Improving a minibinder against an SRPBCC domain-containing protein

The target is an SRPBCC domain-containing protein from Xanthocytophaga: MTQATTVQKSILINAPTAKVWHAITDPAMIKQLFFGTTVESEWKVGGPIVYHGEWEGNSYIDKGTILQLEPEKRFQHTYWSSVSGTTDAPENYATITYEITQEGNQSRLAITQDNVISEKTGDGWQQLLENMKKILETNS

The starting binder is: QKSKEFIKKFLEKAEKVLNKIGPPKAGTLVGALERELKKNPESARKLLEKWKKIFGKNNPDIKAAFEELIKDIDAEAQ

Here is the predicted structure of the unmutated complex.
Amino acid sequence: MTQATTVQKSILINAPTAKVWHAITDPAMIKQLFFGTTVESEWKVGGPIVYHGEWEGNSYIDKGTILQLEPEKRFQHTYWSSVSGTTDAPENYATITYEITQEGNQSRLAITQDNVISEKTGDGWQQLLENMKKILETNS
Amino acid sequence: QKSKEFIKKFLEKAEKVLNKIGPPKAGTLVGALERELKKNPESARKLLEKWKKIFGKNNPDIKAAFEELIKDIDAEAQ
Repeated sequence: MTQATTVQKSILINAPTAKVWHAITDPAMIKQLFFGTTVESEWKVGGPIVYHGEWEGNSYIDKGTILQLEPEKRFQHTYWSSVSGTTDAPENYATITYEITQEGNQSRLAITQDNVISEKTGDGWQQLLENMKKILETNS
Repeated sequence: QKSKEFIKKFLEKAEKVLNKIGPPKAGTLVGALERELKKNPESARKLLEKWKKIFGKNNPDIKAAFEELIKDIDAEAQ
């Protein structure tokens, strides 16, 4: 049995914590940064968060439960994808954690995802973080 | 021995494609593909066909990358 691991990546962004928080919670930003994904949530701890993708009228759903939601500081949710080939059962969920820390006049965004098979999953996160940095620093 | 080398190279190629689809999905899908490939090549092939349809329609580079992965599975099964 392949053992699961945890990946963590962080990046320093020349933007206020409010802009970084907006990038991970605003539906338009999420659609831009997460490859066309549409988010649906009431944004309540204990409540659902659903990320929709669509293809030729067929949809897929990535979903989870919000575990922590501290504005401009911490956003944590569980995560499962309907296209993973696994059942919608607790053992097939990951936990995704976003942490924002003010460092002088800049913000550090750290992302953690557990229950991953390949540590190279961090490369995808690193690329997303670099793209977010570029967008946030350009749209000042 | 040959099977192990194929699995390693195949998954490395697949990760590059799946990382372009993006996190957090990429991490979950790489694991799913490895699991199906270890069951048998046809299971992995079916999963790749599903992903090609979902993620490759409006992205020809992603579509071609999934088609190459499918060809790699078909060639190994020979």

All structures and changes in binding here are computed predictions, not measurements.

1. Problem: Binder Gly27 only grazes target Gln113, Val116 and Thr121. Would mutating glycine 27 to alanine tighten or loosen the grip? Solution: Neither, the prediction suggests. The added methyl rests against Val116 and Thr121, apparently to little effect, and the starting binder remains the parent sequence.

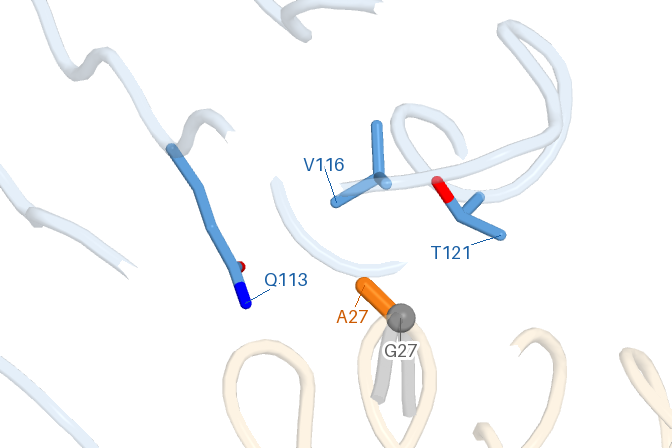
Glycine 27 to alanine, with the old residue gray, the new one orange, and target Gln113, Val116 and Thr121 blue. Only one of the repeated predictions is pictured each time, with dashes for its possible hydrogen bonds; the text goes by what most predictions agree on, which may be fewer bonds.

2. Problem: Binder Leu29 contacts target Val83 and Ser84, while binder Ile54 meets target Tyr60. Could leucine 29 to valine with isoleucine 54 to tyrosine cost some grip? Solution: Yes, the predicted grip loosens greatly, so both are discarded. No reliable pose emerges, and neither mutation can be blamed alone.

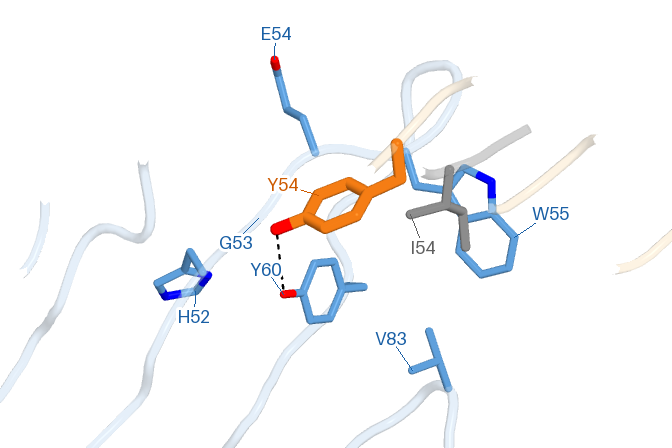
Isoleucine 54 to tyrosine, with target Trp55, Tyr60 and Val83.

3. Problem: Pro23, in the binder's second helix, nestles against target Gly124, Trp125 and Leu128. Should proline 23 to phenylalanine go into affinity maturation? Solution: No; it is predicted to undermine binding. The new contacts are uncertain, but a large aromatic ring may not fit where compact proline does.

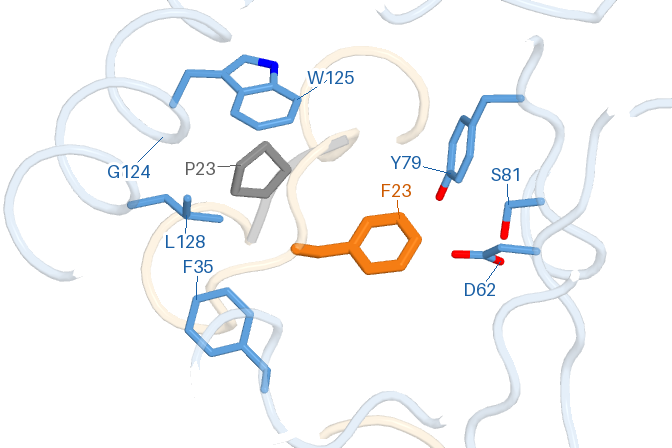
Proline 23 to phenylalanine, overlaid on the parent pose, with target Gly124, Trp125 and Leu128.

4. Problem: Glu15, in the binder's first helix, hydrogen-bonds to target Ser118 and touches Lys120. Would glutamate 15 to glutamine tighten or loosen the grip? Solution: Tighten it greatly, by prediction, giving a new parent sequence. Gln15 lies against target Ser118, Lys120 and Thr121 and hydrogen-bonds to Thr121, while contacts appear elsewhere with target Tyr79 and Ile117. A neutral amide may be easier to bury here than a charged carboxylate.

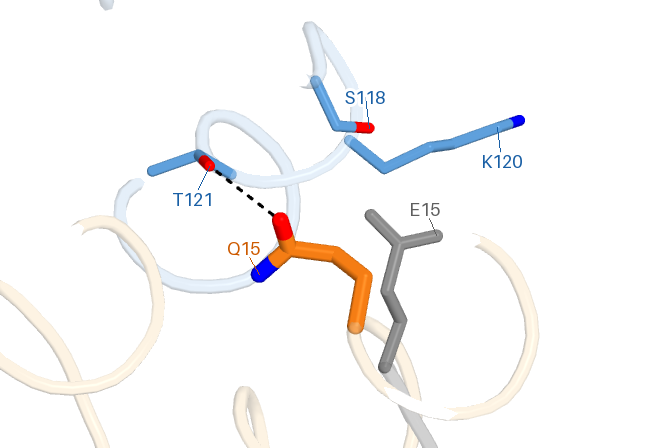
Glutamate 15 to glutamine, with target Ser118, Lys120 and Thr121.

5. Problem: Binder Glu12 has no steady partner, binder Glu34 hydrogen-bonds to target Thr2 and touches Ile117, and binder Asn58 hydrogen-bonds to target Glu56. Could glutamate 12 to aspartate, glutamate 34 to tyrosine and asparagine 58 to lysine cost some grip? Solution: No, the modelled grip tightens, and all three are kept. Asp12 hydrogen-bonds to target Ser118 and meets Lys120. Tyr34 and Lys58 keep the old packing without the hydrogen bonds. Added contact along the first helix may help, but no mutation is isolated.

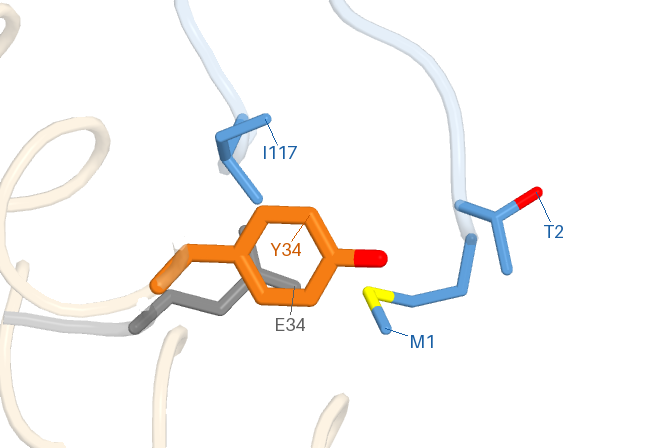
Glutamate 34 to tyrosine, with target Met1, Thr2 and Ile117.

6. Problem: Binder Ala32 sits against target Ser84. Should alanine 32 to histidine go forward? Solution: No; predicted binding weakens. Histidine reaches target Thr86 as well, but covering this polar patch without a new hydrogen bond may cost more than it returns.

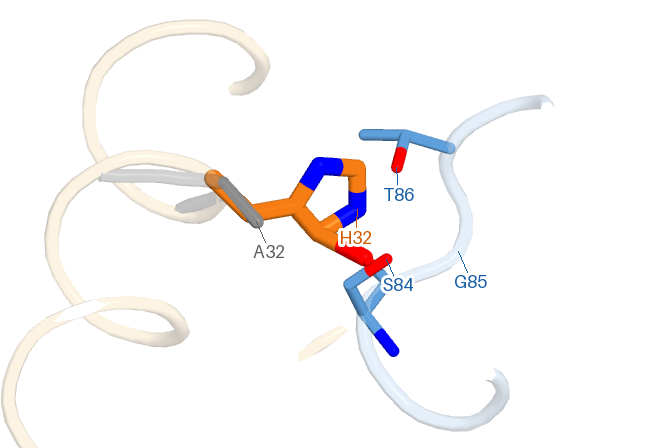
Alanine 32 to histidine, with target Ser84, Gly85 and Thr86.

7. Problem: Binder Gln15 hydrogen-bonds to target Thr121, and binder Lys58 touches target Glu56. Would reverting glutamine 15 to glutamate and lysine 58 to asparagine tighten or loosen the grip? Solution: Loosen it, in the model, so the parent sequence stands. Both restored residues form hydrogen bonds, Glu15 with target Ser118 and Thr121, but binder Asp12 loses its bond to Ser118. Charge may matter more here than hydrogen bonding alone.

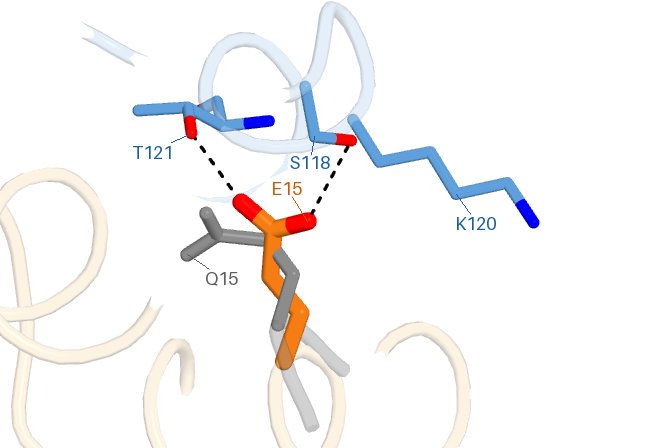
Glutamine 15 to glutamate, with target Ser118, Lys120 and Thr121.

8. Problem: Binder Lys25 forms a salt bridge with target Asp62, leans on Tyr60 and makes a backbone hydrogen bond to Tyr79. Could lysine 25 to serine cost some grip? Solution: Yes, the predicted grip loosens sharply, and lysine stays. The variant cannot be placed reliably; short, uncharged serine presumably forfeits the salt bridge.

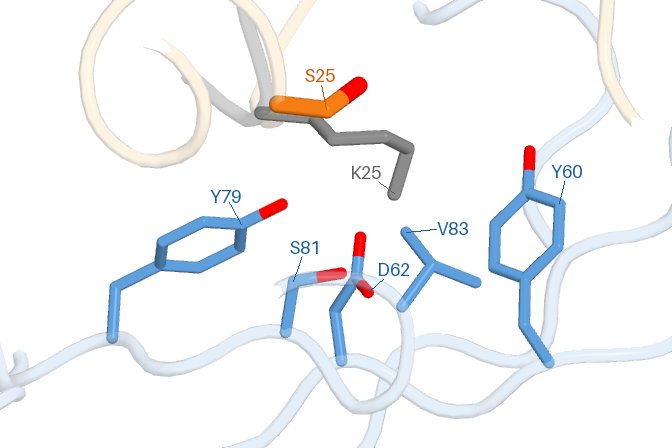
Lysine 25 to serine, overlaid on the parent pose, with target Tyr60, Asp62 and Tyr79.

9. Problem: Gly22, in the loop before the binder's second helix, brushes target Phe35. Should glycine 22 to isoleucine go into affinity maturation? Solution: No; it is expected to undermine binding severely. Isoleucine meets target Phe34, while binder Arg35 loses its hydrogen bond to target Asn92. The turn may need glycine's backbone freedom.

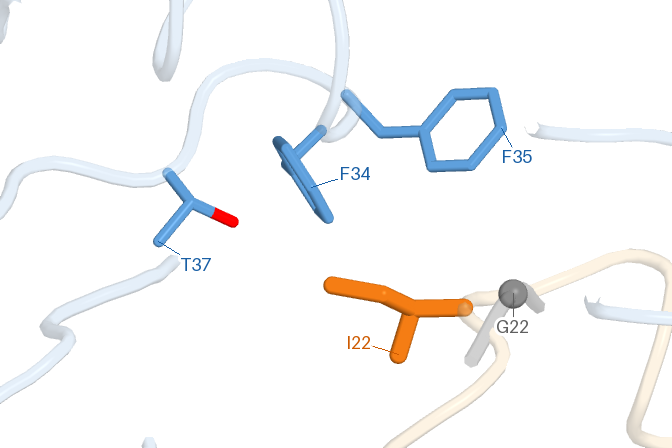
Glycine 22 to isoleucine, with target Phe34, Phe35 and Thr37.

10. Problem: Binder Gly31 scarcely reaches target Ile117. Would glycine 31 to arginine tighten or loosen the grip? Solution: Tighten it, the prediction says, and arginine joins the parent sequence. It lies along target Asn115 and Ile117 and hydrogen-bonds to Asn115, probably bridging a gap that glycine leaves open.

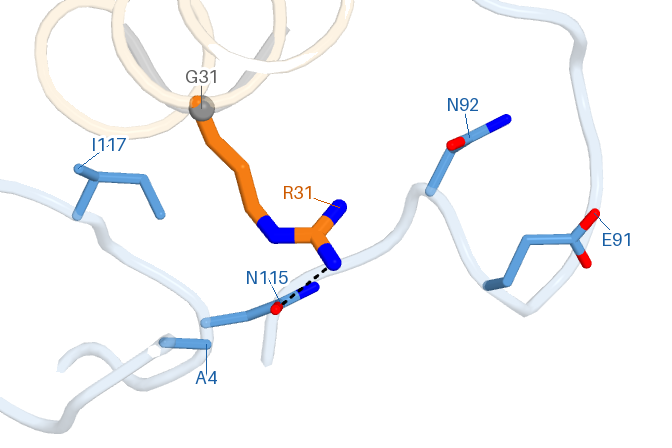
Glycine 31 to arginine, with target Glu91, Asn92, Asn115 and Ile117.

11. Problem: Binder Lys4 touches target Met1. Could lysine 4 to glutamate cost some grip? Solution: No, the computed grip stays about as before, and the parent sequence is unchanged. Glutamate hardly reaches Met1, suggesting that this contact contributes little.

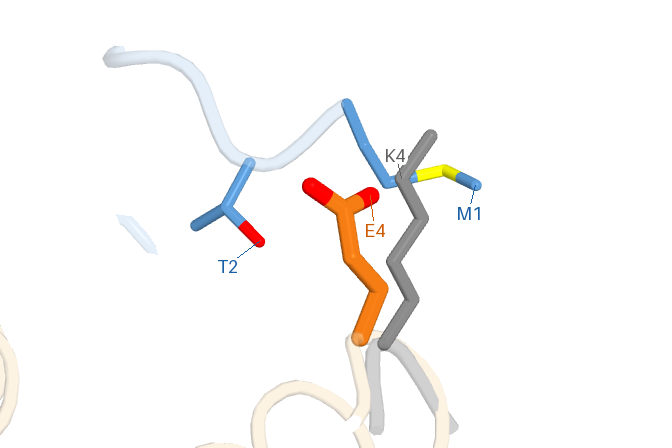
Lysine 4 to glutamate, with target Met1 and Thr2.

12. Problem: Binder Pro23 rests on target Gly124, Trp125 and Leu128, and the backbones of binder Lys57 and Lys58 hydrogen-bond to target Glu56. Should proline 23 to tryptophan, lysine 57 to alanine and lysine 58 to asparagine go forward? Solution: No; predicted binding falls steeply. Trp23 lies instead by target Asp62 and Tyr79, binder Pro24 loses its usual partners, and the loop largely releases Glu56. Bulk at position 23 probably shifts the pose, though the loop mutations may also hurt.

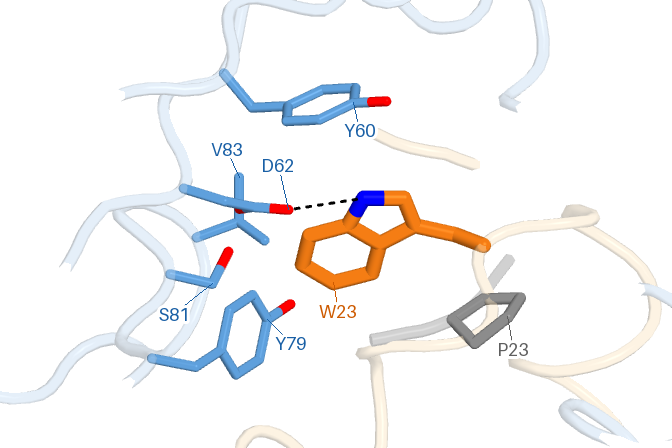
Proline 23 to tryptophan, with the old binder overlaid on the new pose beside target Asp62, Tyr79, Ser81 and Val83.

13. Problem: Binder Lys4 still rests against target Met1. Would lysine 4 to tyrosine tighten or loosen the grip? Solution: Neither, by prediction, so lysine remains. Tyrosine keeps the contact, and this position seems indifferent to the chemistries tried.

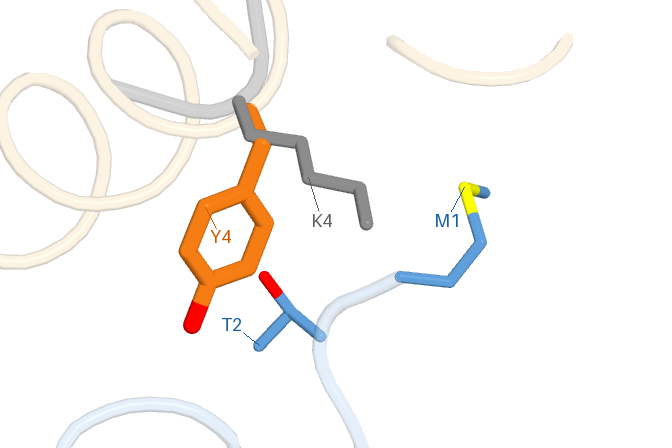
Lysine 4 to tyrosine, with target Met1 and Thr2.

14. Problem: Binder Pro24 sits among target Tyr79, Ile96 and Trp125, its backbone hydrogen-bonded to Gln113; binder Arg35 hydrogen-bonds to target Asn92. Could proline 24 to methionine with arginine 35 to lysine cost some grip? Solution: No, the modelled grip is much the same, and neither is adopted in this trial. Both hydrogen bonds survive, and methionine also reaches target Phe34 and His77. The extra packing may add little, or the mutations may offset each other.

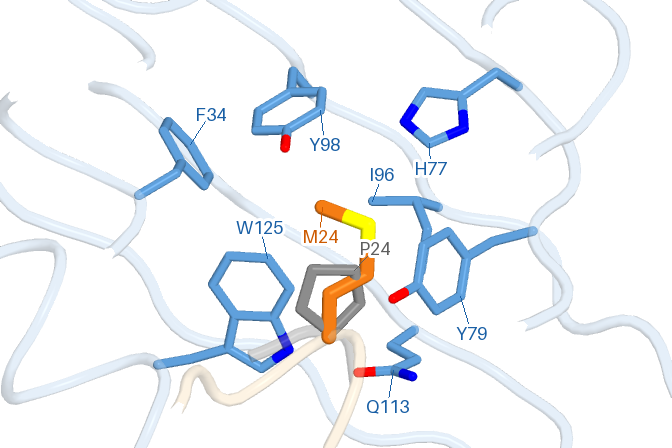
Proline 24 to methionine, with target Phe34, His77, Tyr79, Ile96 and Trp125.

15. Problem: Binder Lys16 lies against the like-charged target Lys120, while binder Asn19 hydrogen-bonds to that residue's backbone and touches target Gly124. Should lysine 16 to glutamine and asparagine 19 to leucine go into affinity maturation? Solution: No; computed binding is far weaker. Gln16 retains little contact, and Leu19 meets target Asp123 instead. Losing the hydrogen bond and packing may outweigh any relief of repulsion.

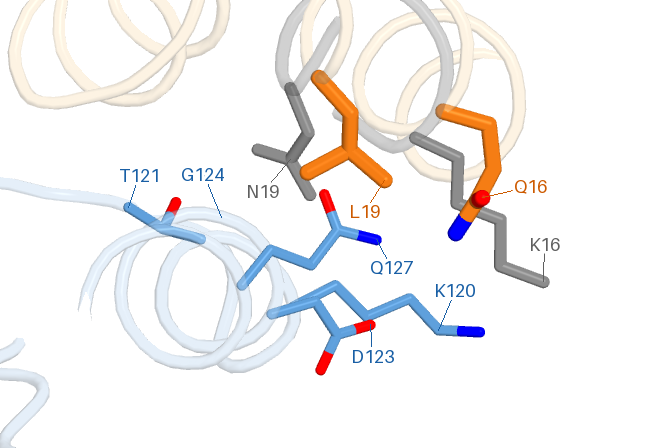
Lysine 16 to glutamine and asparagine 19 to leucine, with target Lys120, Asp123 and Gly124.

16. Problem: Binder Pro23 occupies the patch around target Trp125, and binder Lys25 pairs with target Asp62. Would proline 23 to phenylalanine with lysine 25 to glycine tighten or loosen the grip? Solution: Loosen it greatly, in the model, so both are dropped. Phe23 moves to target Tyr60, Asp62 and Ser81, the salt bridge vanishes, and binder Pro24 loses its partners. This stretch seems to work as a unit.

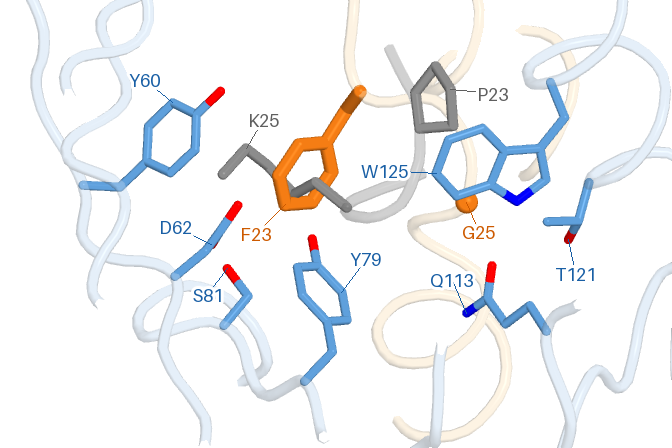
Proline 23 to phenylalanine and lysine 25 to glycine, with target Tyr60, Asp62, Tyr79 and Trp125.

17. Problem: Binder Pro24 contacts target Tyr79, Ile96 and Trp125, and binder Thr28 also touches Tyr79. Could proline 24 to methionine with threonine 28 to asparagine cost some grip? Solution: No, the predicted grip tightens, and both are kept. Met24 adds target His77, and Asn28 hydrogen-bonds to the backbones of target Ser81 and Asn92. Binder Lys25 exchanges several contacts for a salt bridge to target Glu56. Trial 14 hints that asparagine supplies the gain, but it is never tested alone.

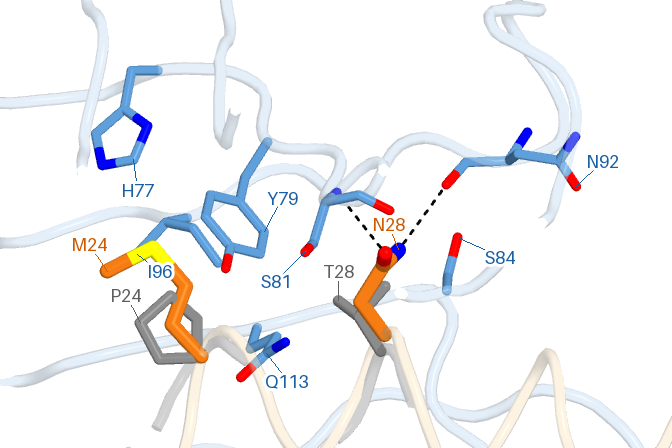
Proline 24 to methionine and threonine 28 to asparagine, with target His77, Tyr79, Ser81 and Asn92.

The best design, from trial 17, is predicted to bind far better than the start: QKSKEFIKKFLDKAQKVLNKIGPMKAGNLVRALYRELKKNPESARKLLEKWKKIFGKKNPDIKAAFEELIKDIDAEAQ

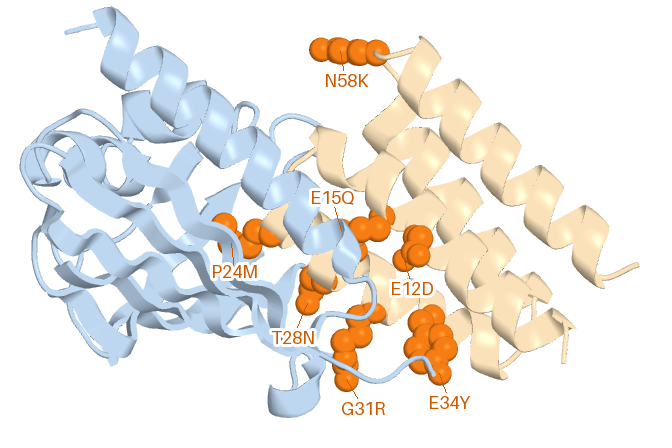
The final complex, with the target pale blue, the binder pale orange and the mutated side chains as orange spheres.

What does this target want? The predictions favor a binder built around flexible Gly22, compact Pro23 against target Trp125, a nonpolar residue at 24 against target Tyr79 and Ile96, and positive Lys25 facing target Asp62. Along the first helix, they favor neutral Gln15 at target Thr121, accompanied by polar Asp12 and Asn19. Along the second, they favor long Arg31 reaching target Asn115, small Ala32 and, less certainly, the amide of Asn28. Binder position 4 is tolerant.

They argue against bulk at binder positions 22, 23 and 32, glutamate at 15 and removal of Lys25. The paired substitutions at 16 and 19, and at 29 and 54, are also best avoided, although their individual effects remain unknown.